# Designing a nanobody against a Sphingomonas phosphatase domain protein

The target is a tyrosine specific protein phosphatases domain-containing protein from Sphingomonas. The site considered here consists mostly of loops, with a few residues from helices and strands.

Target sequence: MFEVRIENAPAALRLMEEGWPTCIISLVGDDLRFDLPQFGPKHFIARFHDVEATLPGYVPPSGDMLRAALKHAANLNDGDRLLVHCHAGKSRSPAMVIGILISAGLSASEAMSRVKALRPFVIPNRLMISILDDLLGQGGELVRVVEDHYKSLPAEAALPNRGGWNL

The binder is a nanobody (VHH) of 121 residues, with three variable loops, CDR1 to CDR3, on a supporting framework.

Starting sequence: EVQLVESGGGLVQPGGSLRLSCAASGRTSGVYLVGWFRQAPGKGRELVASIELGGGSTYYPDSVEGRFTISRDNAKRMVYLQMNSLRAEDTAVYYCAAIDLLVPSDDYDYWGQGTQVTVSS

In silico complex, binder last:
């Protein structure tokens, strides 16, 4: 299985500059200015906002965008290093990696478990999940797996102290 | 809620230095990433530094690399931006912003009101 990282935008930019990824997917809106280094054919950029419905002034994820991202990550091998990021690394990029892992042969449950192991807290964008469920022929199973994840999200007090700011 | 308050802005000559501070208060236990952004007149907000509070990993774009240093004091819930070798193009309002692990959003969840930095001879 190829290696995968899900990162916030600053951490992803650091990894890109260090040359770690062999395949890059950037999922960013246009509401903050970022200089995204272009790393040639290995770098796919999709521009949409982290919204779960059509809203005035916002670009939602679309089937065409997500299909193109799945195609970009097609045929990854054991030597490959996939980097997927968004702004915070919590919503768009976890949803995209779930889809990529299913496309690579994992079940919806296995893909969700794998993404949870990569990040301590994820809230996969539910519109992306719905679109990916349809594109990947999951018959609602991916939607159900992600809904179960949302029901299981820990309370603040149960999370490890990752930030260093107690009180 | 988390409140962020920036301080330390001002007028400085080219080549000078300033140190910005970001003080956090409120329910901060979920905050894991803090970034400094700047916004010059007529431009969008630009990330100039970020720090992961737990491990201290940092990022800088090329425009400030080697001149700006972000640091943290977790016990005081403070983040600092040391700006050296300042140039006229660094003139902007500087904002502190934070990502909260516990907020269900994929964006910076909290923003300060901003502090003005003016580099002028």

Residues are numbered sequentially along each chain, not by an antibody scheme. All structures and outcomes here come from computation rather than measurement. Each candidate is made from the best design so far and compared with it.

1. Problem: What happens to binding in the S57D variant? Solution: It is predicted to go down, so Ser57 stays. The mutation puts a negative charge in CDR2, but neither this candidate nor the starting design can be placed reliably on the target, so contacts cannot explain the drop.

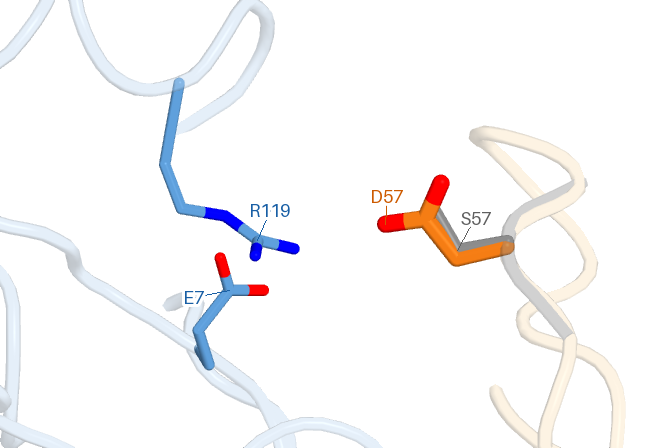
S57D near target Glu7 and Arg119, with the old binder laid onto the new pose, the old side chain gray, the new one orange and target residues blue. These views use one predicted model apiece and draw its polar contacts as dashes; the text counts only contacts that most of the models share.

2. Problem: Should G55E go into the affinity-maturation round? Solution: Yes; it seems to boost predicted binding and is carried forward. The nanobody now has a defined pose, although Glu55 in CDR2 makes no consistent target contact. Replacing a flexible glycine may steady the loop.

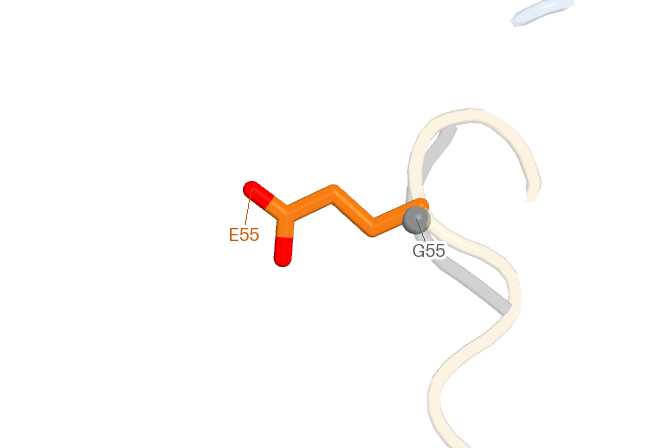
G55E, with no target residue close enough to be drawn.

3. Problem: Does the Y59D variant lose affinity for the target? Solution: Yes, a great deal of predicted affinity is lost. Tyr59 in CDR2 rests against target Pro10, Leu13 and Arg14, whereas the aspartate candidate has no dependable pose. A short carboxylate probably cannot cover this surface as the ring does.

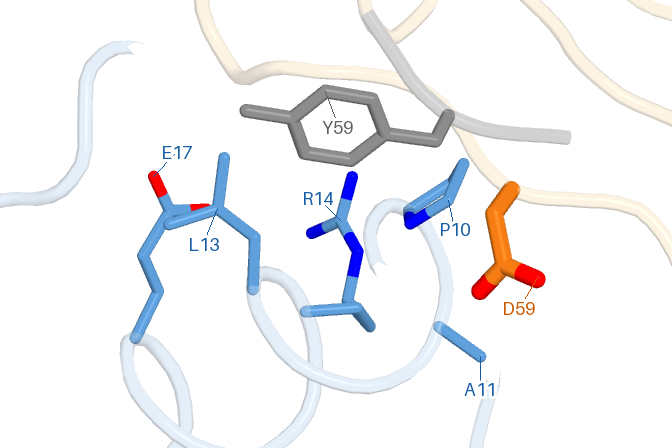
Y59D beside target Pro10, Leu13 and Arg14.

4. Problem: Is the effect of V103S on affinity positive, negative, or null? Solution: Negative, as modelled. Val103 in CDR3 hydrogen-bonds through its backbone to target Lys90, and with serine the pose becomes uncertain. Serine has the same backbone groups, so the branched valine may help by shaping the loop.

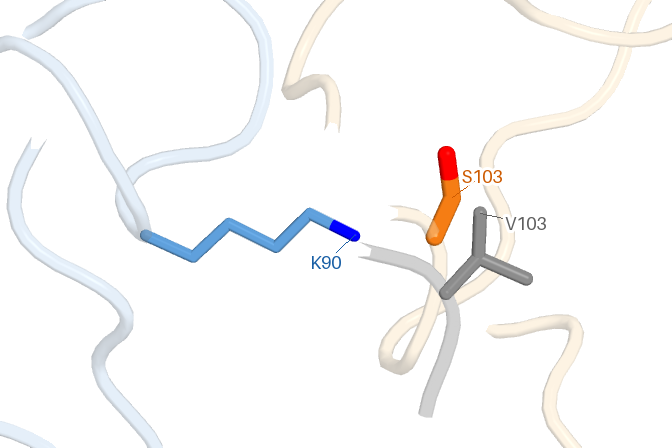
V103S beside target Lys90.

5. Problem: What happens to binding in the D107H variant? Solution: It is expected to fall sharply. Asp107 in CDR3 lies near target Asp31, so removing its charge might seem to relieve repulsion. Yet the histidine candidate has no convincing placement, a result this contact does not explain.

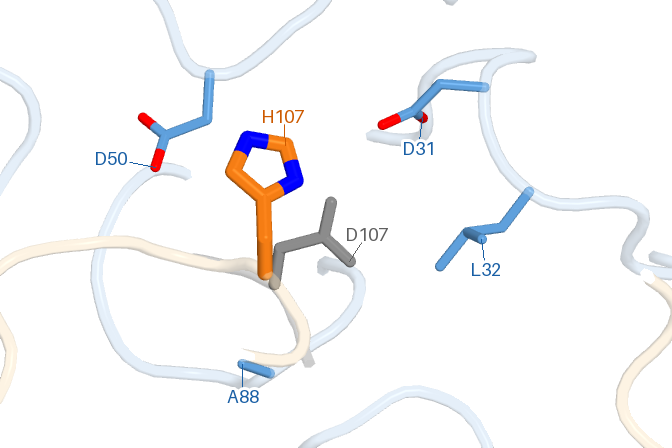
D107H with target Asp31, Leu32, Asp50 and Ala88.

6. Problem: Should Y59R go into the affinity-maturation round? Solution: No; it severely undermines predicted binding. Tyrosine's packing against target Pro10, Leu13 and Arg14 again gives way to an unreliable pose. With both charges faring badly, the likely cause is the missing aromatic ring.

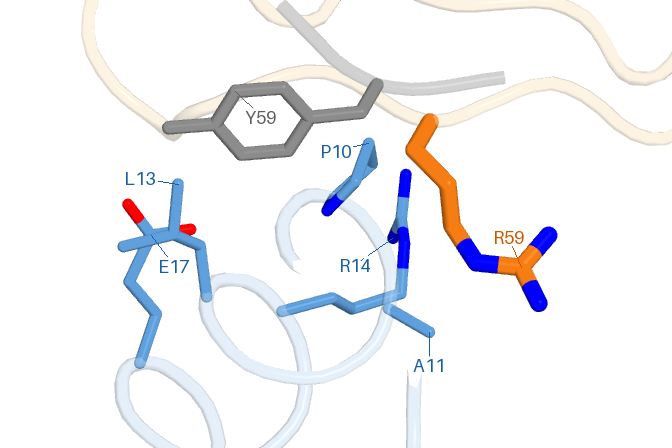
Y59R beside target Pro10, Leu13 and Arg14.

7. Problem: Does the I99D variant lose affinity for the target? Solution: No, it gains greatly in predicted affinity and becomes the best design so far. Ile99 in CDR3 lies against target Ala88 and Lys90; Asp99 instead touches and hydrogen-bonds to target His87. The pose shifts too. Binder Tyr32 trades a hydrogen bond to target Arg119 for packing on Ala88, binder Leu33 meets target Pro10, and binder Phe37 moves from target Leu32 to Arg33, which loses its backbone bond with binder Arg45. The gain may reflect both the new polar partner and this resettling.

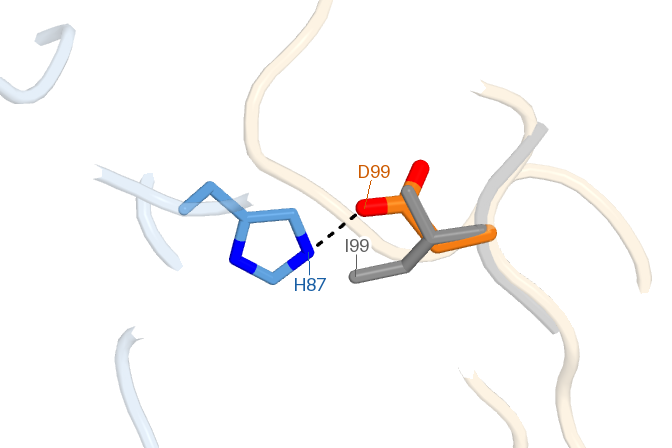
I99D beside target His87, with the old binder laid onto the new pose.

8. Problem: Is the effect of D106L on affinity positive, negative, or null? Solution: Strongly negative in the prediction. Asp106 in CDR3 forms a salt bridge with target Arg92, hydrogen-bonds to the target's Gly29 backbone, and nestles against its Asp31, Leu32 and His87. Leucine leaves no trustworthy pose, probably because a hydrocarbon side chain can make neither polar link.

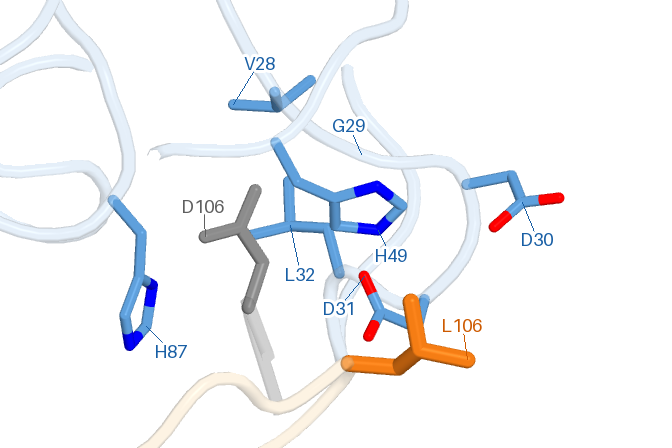
D106L laid onto the earlier design's pose, near target Gly29, Asp31, Leu32 and His87.

9. Problem: What happens to binding in the P104N variant? Solution: Computed binding drops steeply. Pro104 in CDR3 sits against target Val51 and Tyr58, and with asparagine the placement is unresolved. Proline plausibly supplies both a nonpolar surface and a restrained backbone.

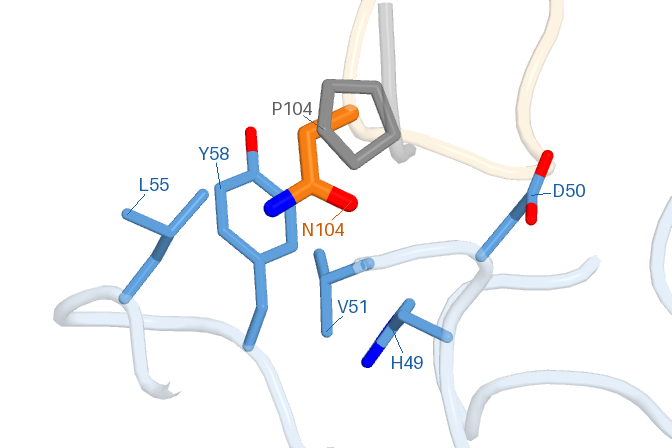
P104N laid onto the earlier design's pose, near target Val51, Leu55 and Tyr58.

10. Problem: Should D99R go into the affinity-maturation round? Solution: No; it is predicted to weaken binding greatly, so Asp99 stays. The hydrogen bond to target His87 disappears, and the nanobody adopts a different pose with Arg99 against target Leu55. A long, positive side chain apparently does not fit where aspartate sits.

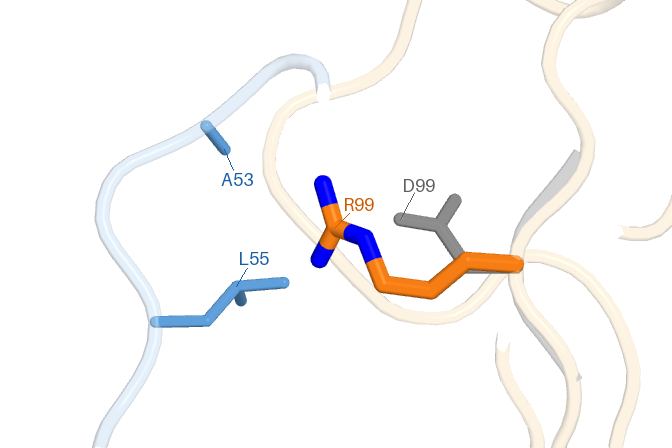
D99R near target Ala53 and Leu55, with the old binder laid onto the new pose.

11. Problem: Does the D107Q variant lose affinity for the target? Solution: Yes, the modelled loss is large. In the current pose, binder Asp107 lies against target Arg33 and forms a salt bridge with it. The glutamine candidate cannot be docked with confidence, suggesting that polarity without negative charge is not enough.

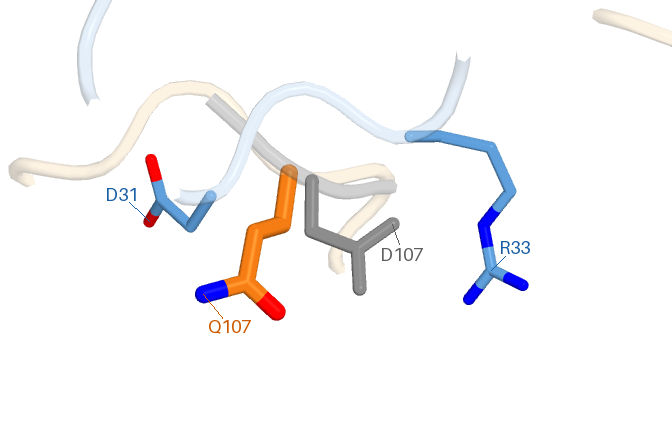
D107Q laid onto the earlier design's pose, near target Asp31 and Arg33.

12. Problem: Is the effect of D106Y on affinity positive, negative, or null? Solution: Negative, by a wide predicted margin. No reliable pose remains. Tyrosine can hydrogen-bond, but it is bulky and cannot replace the salt bridge to target Arg92. As with leucine, losing aspartate's links seems to outweigh any relief from the like charge of target Asp31.

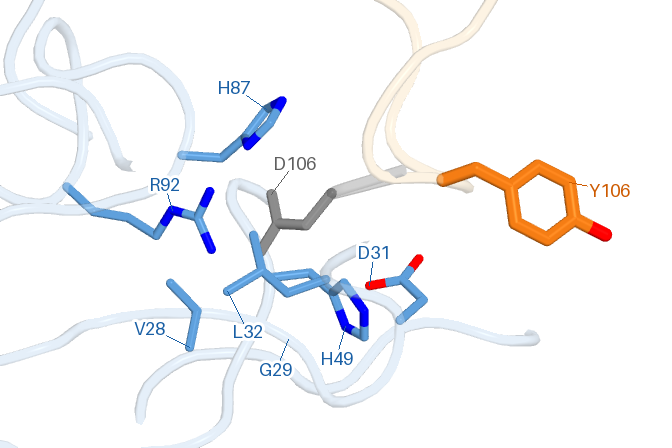
D106Y laid onto the earlier design's pose, near target Gly29, Asp31, His87 and Arg92.

13. Problem: What happens to binding in the L102V variant? Solution: Predicted binding roughly stays put, and Leu102 is kept. This CDR3 leucine only grazes target Leu159, and valine makes no persistent contact, so there appears to be little to lose.

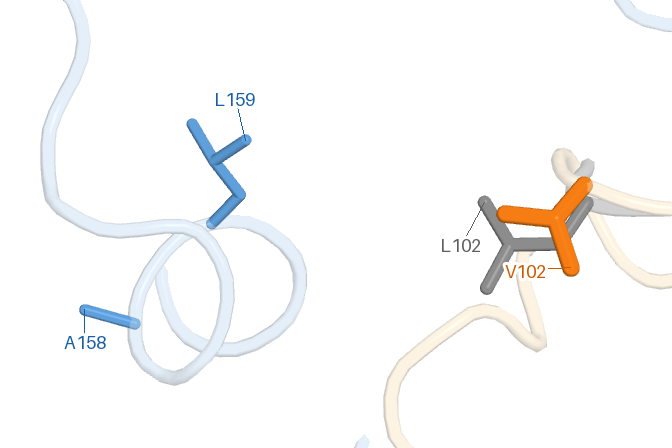
L102V near target Ala158 and Leu159.

14. Problem: Should E52D go into the affinity-maturation round? Solution: Yes; it boosts predicted binding greatly and is carried forward. Either acid at this CDR2 position forms salt bridges with target Lys90 and Arg119, but the surroundings adjust. Binder Tyr32 moves from target Ala88 to Lys90 and Phe121, binder Leu33 moves from target Pro10 to Asn8, and binder Asn74 loses a hydrogen bond to target Trp165. Being one methylene shorter, aspartate may keep the charge pairing while letting its neighbours fit better.

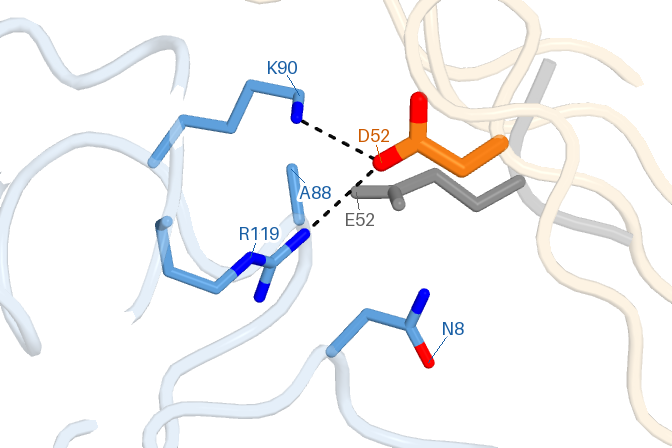
E52D with target Asn8, Ala88, Lys90 and Arg119.

15. Problem: Does the D107W variant lose affinity for the target? Solution: Yes, predicted affinity falls a long way. Tryptophan contacts target Arg33 and Phe34 but gives up the salt bridge to Arg33. Binder Phe37 and Ser50 also lose their packing against target Arg33 and Pro10, respectively, and binder Ser105 loses its hydrogen bond to target Asp31. Added bulk seems a poor substitute for the charge.

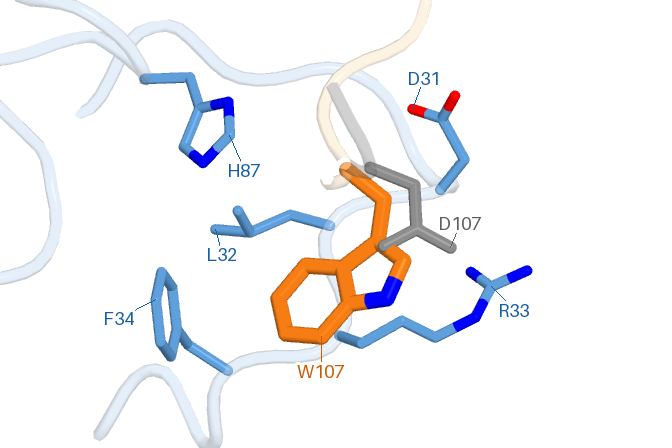
D107W beside target Asp31, Arg33 and Phe34.

16. Problem: Is the effect of L101F on affinity positive, negative, or null? Solution: Negative, as computed. Leu101 in CDR3 leans on target Lys90, whereas phenylalanine reaches target Ile123 and Pro160 instead. Leucine may suit the lysine's hydrocarbon stem better than a larger, rigid ring does.

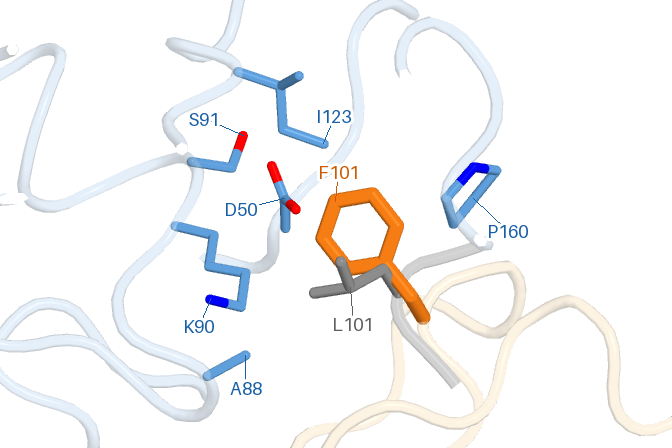
L101F with target Lys90, Ile123 and Pro160.

17. Problem: What happens to binding in the S29K variant? Solution: It is expected to stay about the same, so Ser29 remains. This CDR1 serine shares a backbone-to-backbone hydrogen bond with target Asn161. Lysine makes such a bond with target Trp165 instead and touches target Leu159 and Leu167, apparently an even exchange.

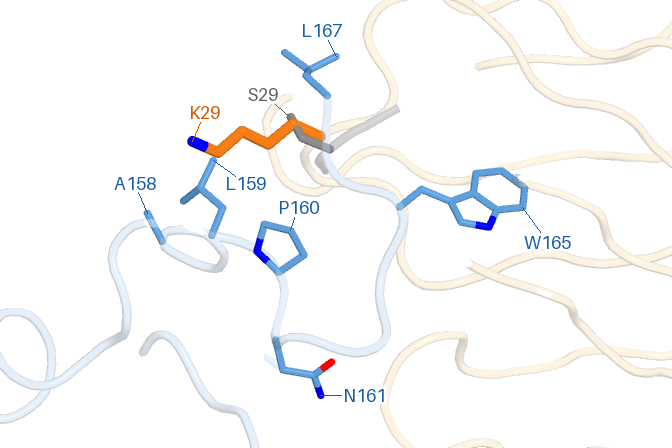
S29K with target Leu159, Asn161, Trp165 and Leu167.

The best design overall is E52D+G55E+I99D. It is predicted to bind far better than the starting nanobody, and its interface is modelled with confidence.

Final sequence: EVQLVESGGGLVQPGGSLRLSCAASGRTSGVYLVGWFRQAPGKGRELVASIDLGEGSTYYPDSVEGRFTISRDNAKRMVYLQMNSLRAEDTAVYYCAADDLLVPSDDYDYWGQGTQVTVSS

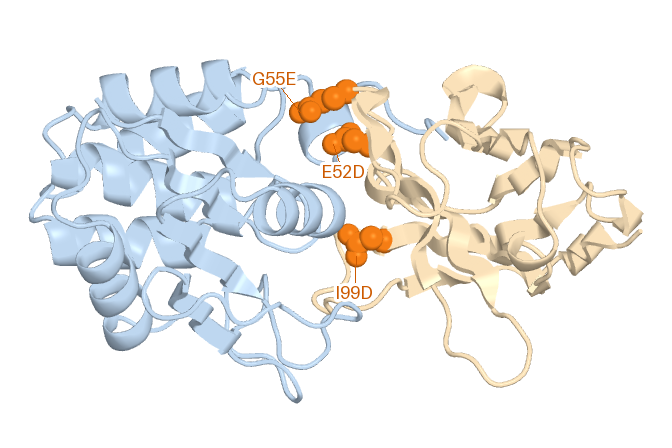
The final complex, with the target pale blue, the binder pale orange and the side chains of E52D+G55E+I99D as orange spheres.

The predictions favor a binder that meets this target's basic and polar groups with well-placed acids. Binder Asp52 and Glu55 pair with target Lys90 and Arg119, with the shorter acid preferred at 52. In CDR3, aspartate is favored at 99 for target His87, at 106 for target Arg92 and the Gly29 backbone, and at 107 for target Arg33.

Around these charges, the predictions favor an aromatic binder Tyr59 over target Pro10 and Arg14, binder Pro104 against target Val51 and Tyr58, and aliphatic side chains at 101 and 103. The final model also surrounds target Trp165 with binder residues including Val31, Val34 and Leu53, sets binder Tyr32 against target Lys90, Phe121 and Pro160, and pairs binder Asp62 and Glu65 with target Arg14, though no candidate tests those binder positions.

Binder positions 29 and 102 tolerate the mutations tried. The changes to avoid, on these predictions, are removing or reversing the charges at 99, 106 and 107, putting a charged residue at 59 or an aspartate at 57, making 103 or 104 polar, and enlarging 101 to phenylalanine.